The target is the DUF1942 domain-containing protein of Mycobacterium simiae.

Target sequence: MAITTFATAVGVGFAGASSALATENPPVRNFGAEHTLVDAGGAVIQGITVTNLQPSNDPIPYPQRRGELWEATATIKAIRGTVTPIIPNFNARAANGQNYQNLAGVPTALGLHPGGIPQGDETNGKLYFDVVGQHPDSVVYNAGGRDLFIWKS

Starting minibinder: MKELIEEIKKRGKEYVEKGYISEDNLVSIMQKVDISADDETSLKYFKYNIDIIGESIKEALEILKNE

Predicted structure:
């Protein structure tokens, strides 16, 4: 049995090179739309929805904060198999291309939980970002530098 | 702290070798590990996270093999 880890479009990233959209165009949908991620040769399928990208007033234990706290809400559905969210893959992005990695290692009361989601269940929780600079207008699911899908207004 | 970082790296590499975590996903996780190197709570979170991700994929592959 051959099992292939799901891989979406592969981008070749060079600083100063033509934009990734010239060689790779990840799916872009409005906030509230569901992107589907297929893994483990189809044995794991998750639905991912992001909403409510906005400034945050939530109290989080992040004393290193340098800018404005922002949040979004992720909803993860376990369409097939047990799904474990890879929370570090979520980024907020501004129109000028600046990325803000989420604060995945910060313990938060309302944050998206990293635990496994049984088939047929869903979970939701917040993603938090330390925004220094232009305000983000999108959330990007990015694995190892490669954009897989995007939510935008 | 360095010992926990090496445990995370070792576990991640084992999972990549077995096909339980993609190389791209490991890169994303390790970037956060590197940023959090001074924070034991964050490192324990990433150890838990990589373990549960890998075991979830392992379980899914075992189910698929038996179908």
């Amino acid at each position: 049995m051959a099992i292939t880890t799901f891989a979406t479009a592969v981008g070749v990233g060079f600083a100063g090179a033509s934009s990734a959209l010239a060689t790779e165009n990840p799916p872009v949908r409005n906030f509230g739309a569901e992107h589907t991620l297929v893994d483990a040769g189809g044995a794991v399928i998750q639905g991912i929805t992001v909403t409510n990208l906005q400034p945050s007033n939530d109290p989080i234990p992040y004393p290193q904060r340098r800018g404005e706290l922002w949040e979004a809400t992720a909803t993860i559905k376990a369409i097939r198999g047990t799904v474990t969210p890879i929370i570090p893959n979520f980024n907020a992005r501004a129109a000028n291309g600046q990325n803000y990695q989420n604060l995945a290692g910060v313990p938060t009361a309302l944050g998206l939980h990293p635990g496994g989601i049984p088939q047929g269940d869903e979970t939701n929780g917040k993603l938090y970002f330390d925004v220094v600079g232009q305000h983000p207008d999108s959330v990007v699911y990015n694995a190892g530098g490669r954009d897989l899908f995007i939510w935008k207004s | 702290m360095k010992e926990l970082i090496e445990e995370i790296k070792k576990r991640g590499k084992e999972y990549v070798e077995k096909g339980y975590i993609s190389e791209d996903n490991l890169v994303s996780i390790m970037q956060k590990v590197d940023i959090s190197a001074d924070d034991e709570t964050s490192l324990k979170y990433f150890k838990y996270n990589i373990d549960i991700i890998g075991e979830s994929i392992k379980e899914a592959l075992e189910i698929l093999k038996n179908e």

Nothing here is measured in the laboratory: structures and binding effects alike are computational predictions.

## Variant 1

Does binding get worse or better with G19Y, in a binder loop?

Prediction: Worse, most likely. Neither this variant nor the starting design, our first reference, settles convincingly on the target, so contacts cannot say why. The reference changes only when a variant improves on it.

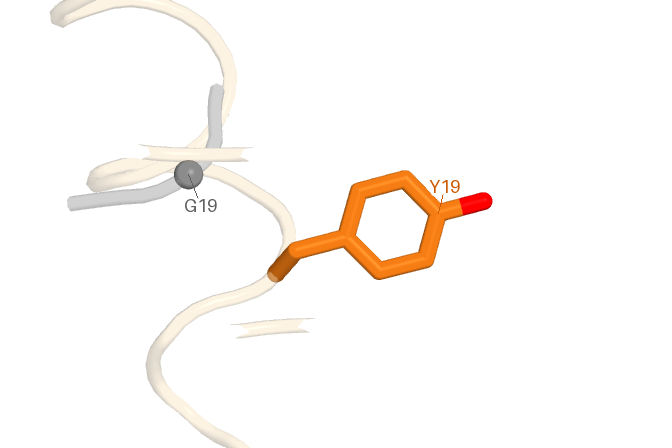
G19Y with the binders overlaid and no target residue near enough to draw; close-ups show old side chains gray, new ones orange and target residues blue. Throughout, dashed lines are the polar contacts of just the one model drawn; the text goes by what most predictions agree on, which may be fewer bonds.

## Variant 2

Would you keep or drop S28H and I29V in the binder's helix 2, together with F46M and L64V in helix 3?

Prediction: Drop them; binding suffers. The binder's placement stays uncertain, and no single edit can be blamed.

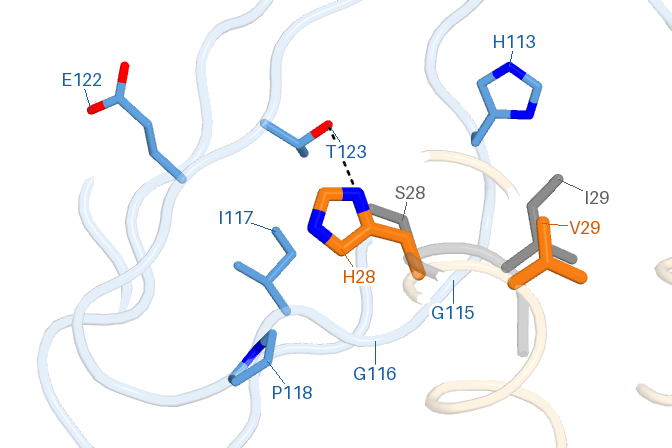
S28H and I29V, binders overlaid, near target His113, Ile117 and Pro118.

## Variant 3

Is D24K, in helix 2, worth pursuing?

Prediction: No, it binds worse. The charge flips from negative to positive, but there is no dependable interface to interpret.

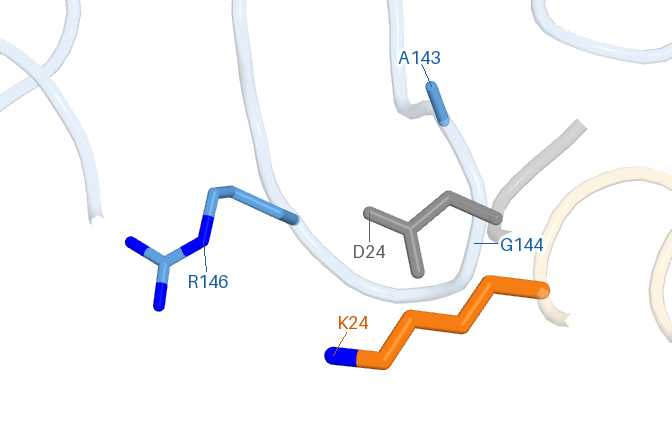
D24K with target Ala143, Gly144 and Arg146.

## Variant 4

What is your verdict on I29A, Y45F, F46M and Y48E together: help, hindrance or neither?

Prediction: A hindrance. Helix 2 loses bulk and helix 3 loses two aromatic rings, though the uncertain docking leaves the cause open.

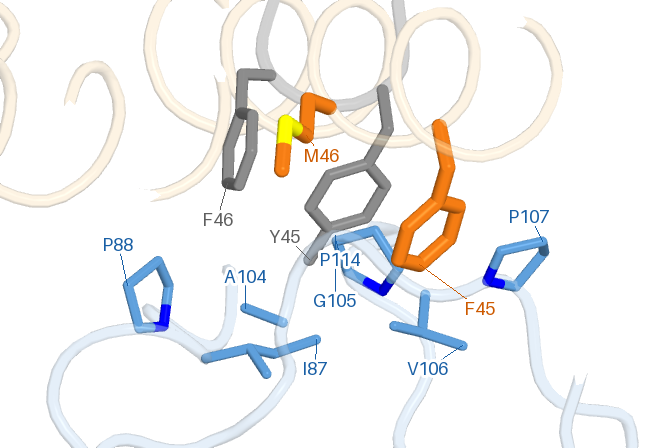
Y45F and F46M with target Pro88, Ala104, Pro107 and Pro114.

## Variant 5

Does S56K, in helix 3, make binding worse or better?

Prediction: Worse, most likely. A long, positive side chain replaces a small hydroxyl-bearing one, and no reliable contacts emerge.

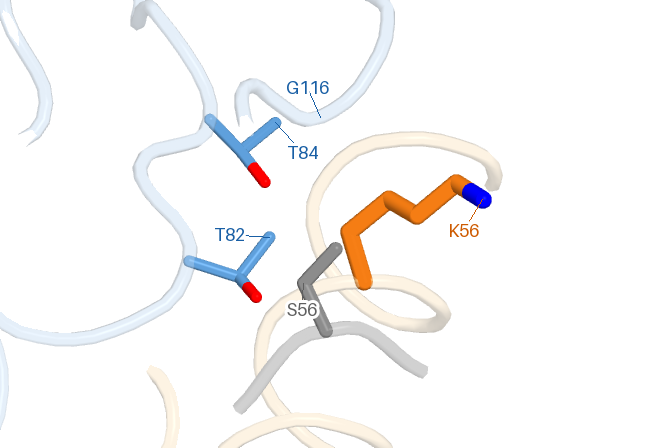
S56K with target Thr82, Thr84 and Gly116.

## Variant 6

Would you keep the variant combining D24Q, I53F, E59L and A60I?

Prediction: Drop it; binding suffers. Removing two negative charges and adding hydrophobic bulk to helix 3 still leaves the binder without a clear site.

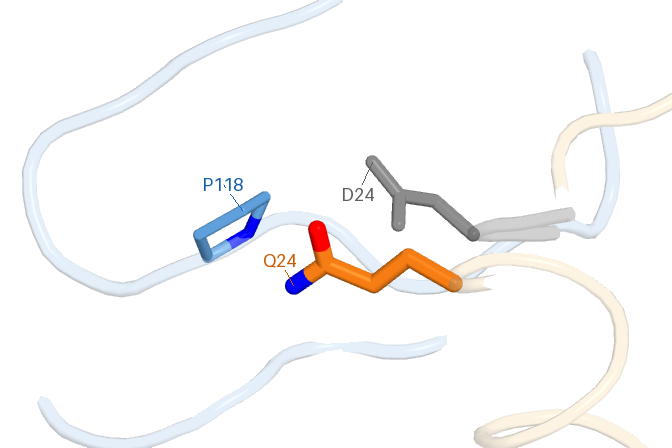
D24Q, binders overlaid, near target Pro118.

## Variant 7

Is N25T, in helix 2, worth pursuing?

Prediction: No, it binds worse. An amide gives way to a shorter, branched side chain, with no trustworthy contacts to explain the loss.

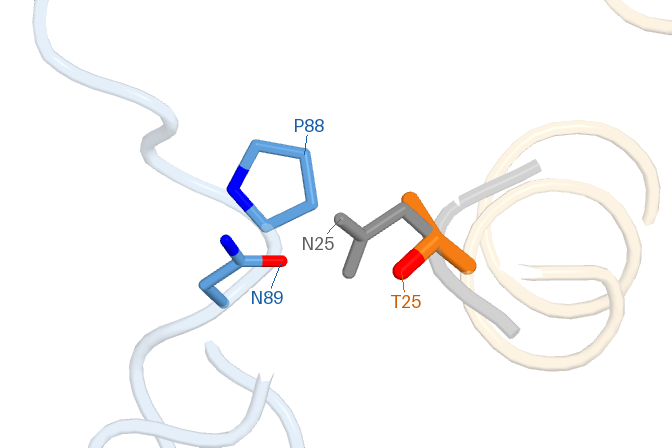
N25T, binders overlaid, near target Pro88 and Asn89.

## Variant 8

Is Y48H, in helix 3, a help, a hindrance or neither?

Prediction: A hindrance. Histidine offers a smaller, more polar ring, but the docking is too uncertain to show why that matters.

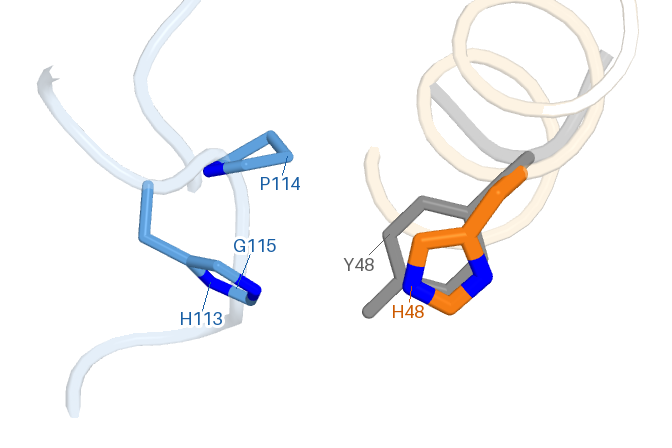
Y48H with target His113, Pro114 and Gly115.

## Variant 9

Does binding get worse or better with E67F, at the binder's C-terminus?

Prediction: Most likely neither. Exchanging an acid for an aromatic ring leaves the placement unresolved, and the edit is not retained.

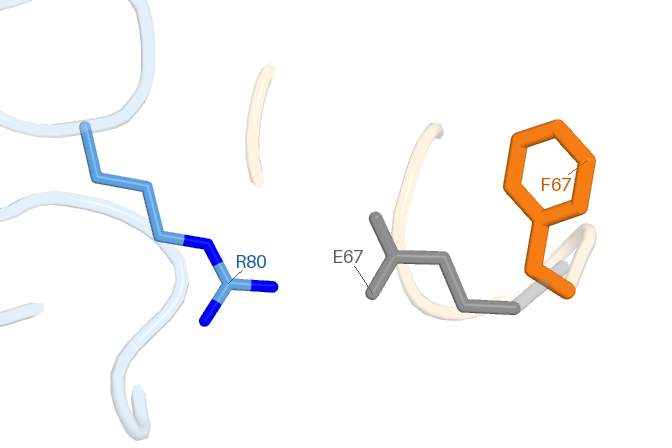
E67F with target Arg80.

## Variant 10

Would you keep or drop Y45I, A60V, L61M and K65N, all in helix 3?

Prediction: Drop them; binding suffers. No credible interface appears, and their individual effects cannot be separated.

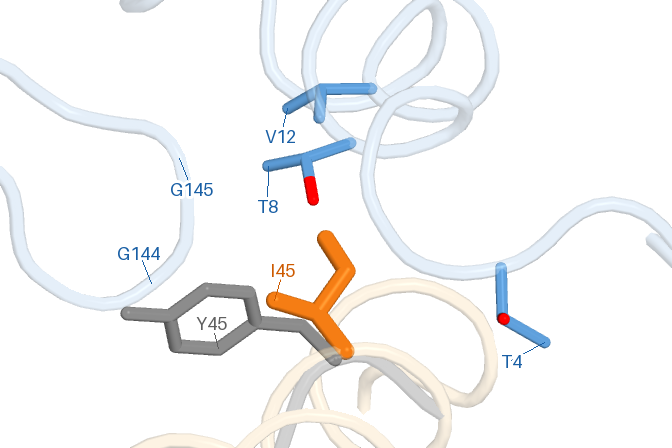
Y45I, binders overlaid, near target Thr4, Thr8, Val12 and Gly144.

## Variant 11

Is S28P worth pursuing?

Prediction: No, it binds worse. Proline lacks a backbone NH and may disturb helix 2, an inference from general chemistry alone.

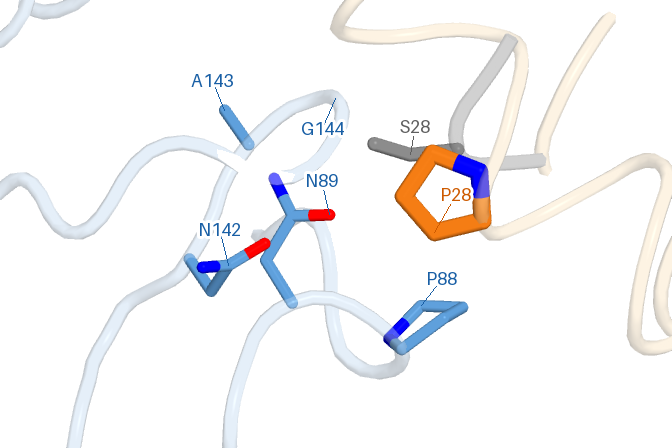
S28P with target Pro88, Asn89 and Gly144.

## Variant 12

What is your verdict on S56N?

Prediction: A help. The binder now takes a defined position, with its Asn56 resting against target Thr82 and hydrogen bonding to Thr84. A compact amide plausibly suits these threonines, reaching farther than serine without lysine's length and charge. This variant becomes the reference.

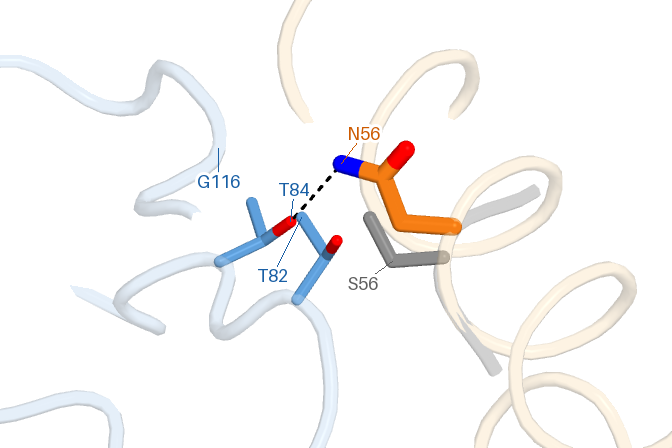
S56N with target Thr82, Thr84 and Gly116.

## Variant 13

Does binding get worse or better with I29Y, D39E, I53K and E67L together?

Prediction: Much worse, most likely. In the reference, binder Ile29 and Ile53 lie against target Ile86 and Thr84, respectively. Binder Glu67 forms a salt bridge with Arg80, and the binder's loop residue Asp39 grazes Pro63.

The variant loses its defined placement altogether. Bulk at 29, charge at 53 or the missing acid at 67 could each contribute.

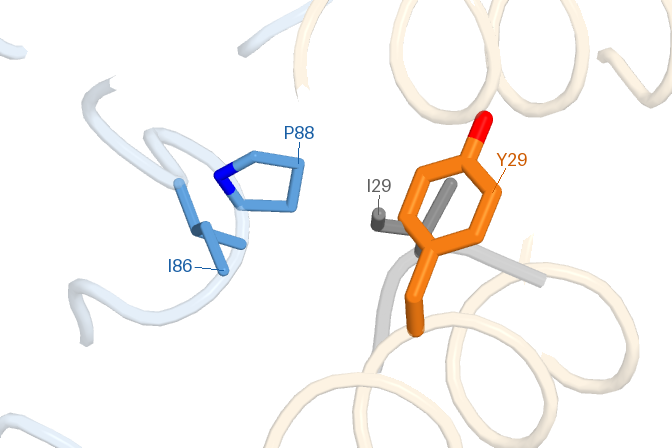
I29Y with target Ile86 and Pro88.

## Variant 14

Would you keep or drop K32H, in helix 2?

Prediction: Keep it; binding improves greatly. Binder Lys32 lay against target Pro88 and Asn102. His32 touches Pro88 and Gln101 and adds a hydrogen bond to the Pro88 backbone. Its ring probably suits this spot by combining a flat surface with a hydrogen-bonding nitrogen. This is the new reference.

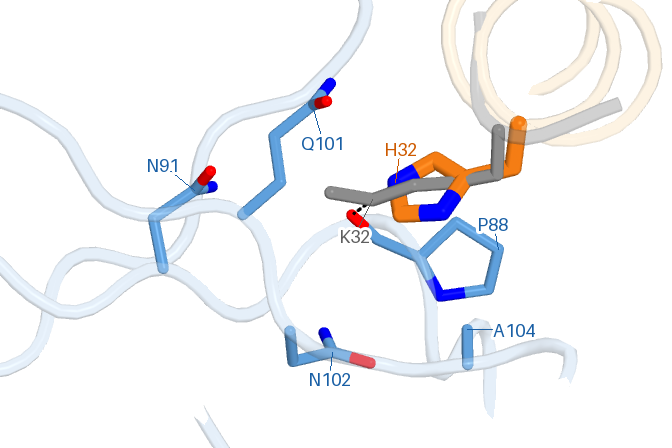
K32H with target Pro88, Gln101 and Asn102.

## Variant 15

Is the combination of E23K, I35Q, N49L and I52E worth pursuing?

Prediction: Yes, it binds better. Binder Ile35 only brushed target Gln101, whereas Gln35 hydrogen bonds to it, as His32 now does too. Binder Asn49 touched Pro114, while Leu49 sits against Ile86 and Pro88, a hydrophobic patch well matched to leucine.

Binder Glu52 rests on Thr84, replacing isoleucine's faint contacts with Thr84, Pro114 and Gly116. Position 23 has no lasting contact either way. Binder Tyr45 also gains Ala104, and Phe46 trades Gly105 for Pro88. The credit belongs to the group, and all four edits enter the reference.

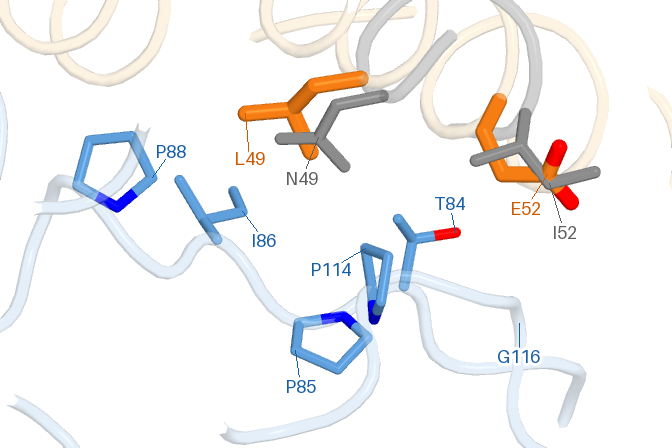
N49L and I52E with target Thr84, Ile86, Pro88 and Pro114.

## Variant 16

Are Q31R, Y45K, F46V and L61K together a help, a hindrance or neither?

Prediction: A large hindrance. Binder Tyr45 covered target Ala104 and Pro114; Lys45 instead lies along Gly105, Val106 and Pro107, hydrogen bonding to the Val106 backbone. Binder Phe46 covered Pro88 and Ala104, while Val46 merely skims Gly105.

Binder Lys61 loses leucine's contact with Ala40, and Arg31, like Gln31, makes only glancing contacts. Binder His32 gains Ala104 but loses Gln101, hydrogen bond included. The new contacts apparently cannot make up for the lost ones, many of them hydrophobic.

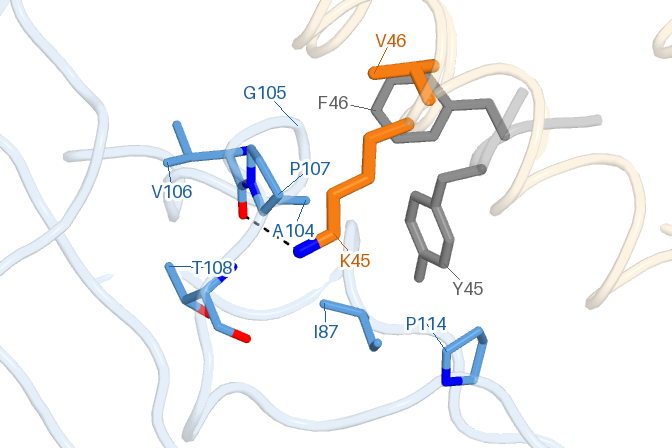
Y45K and F46V with target Ala104, Gly105, Val106, Pro107 and Pro114.

## Variant 17

Does binding get worse or better with L26F, S28T, S42A and I53V?

Prediction: Better, most likely. Binder Thr28 keeps serine's hydrogen bond to the target's Gly144 backbone and trades the one to Asn89 for close contact with Pro88 and Asn89, perhaps through its added methyl. Binder Ala42 still touches Gly105 but gives up serine's hydrogen bond to that backbone.

Binder Val53 preserves isoleucine's contacts with Thr84 and Ile86, and position 26 has no sustained contact before or after. Binder Asn56 adds a hydrogen bond to the Thr84 backbone, and Ile57 reaches target Asp39. A snugger overall fit may explain the gain, and all four edits join the reference.

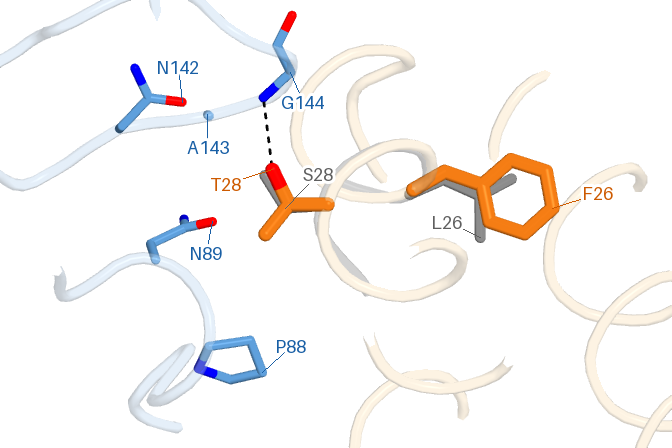
S28T and L26F with target Pro88, Asn89 and Gly144.

## Variant 18

Would you keep or drop D24S, Q35L, Y48W and E67D as a set?

Prediction: Drop them; binding suffers. Binder Leu35 cannot form glutamine's hydrogen bond to target Gln101, and the shorter Asp67 loses the Arg80 salt bridge. Binder Ser24 keeps the Ala143 contact and the backbone hydrogen bond with Gly144, but loses aspartate's packing against Gly144.

Binder Trp48 extends tyrosine's Pro114 contact to Thr84 and Gly115, while Leu49 loses Ile86 and Ile57 loses target Asp39. These losses seem to outweigh the larger ring's reach.

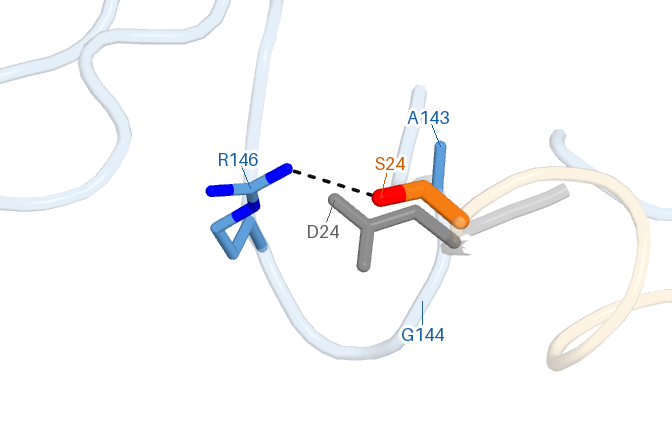
D24S with target Ala143, Gly144 and Arg146.

## What this target wants

Variant 17 is the best design, predicted to bind far better than the start through a well-defined interface. It carries E23K, L26F, S28T, K32H, I35Q, S42A, N49L, I52E, I53V and S56N.

Final sequence: MKELIEEIKKRGKEYVEKGYISKDNFVTIMQHVDQSADDETALKYFKYLIDEVGENIKEALEILKNE

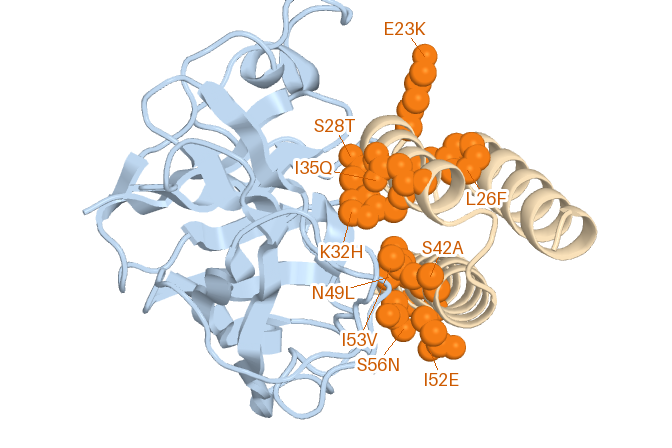
The final complex, target pale blue and binder pale orange, with side chains changed from the start as orange spheres.

The predictions most clearly favor two binder residues, each tested alone: an amide at 56 to hydrogen bond with target Thr84, and histidine at 32 beside Pro88 and Gln101.

With less direct evidence, they favor a hydrophobic center. Binder Tyr45, Phe46 and Tyr48 lay rings over target Pro88, Ala104 and Pro114, while aliphatic Leu49 and Val53 meet Ile86. Farther along helix 3, Ile57, Ala60, Leu61 and Leu64 cover target Ala40, Ala43 and Val44.

Around this center, the models favor polar partners of suitable reach: binder Asp24 and Thr28 at target Gly144, Asn25 at Asn89, Gln35 at Gln101, and Glu67 at Arg80.

They disfavor lysine at 24 or 56, threonine at 25, proline at 28, histidine at 48 and tyrosine at 19, each tried before the binder had a clear site. They also caution against putting charges into the hydrophobic contacts, shrinking Phe46 or giving up the polar links at 35 and 67, although that evidence comes from combined edits.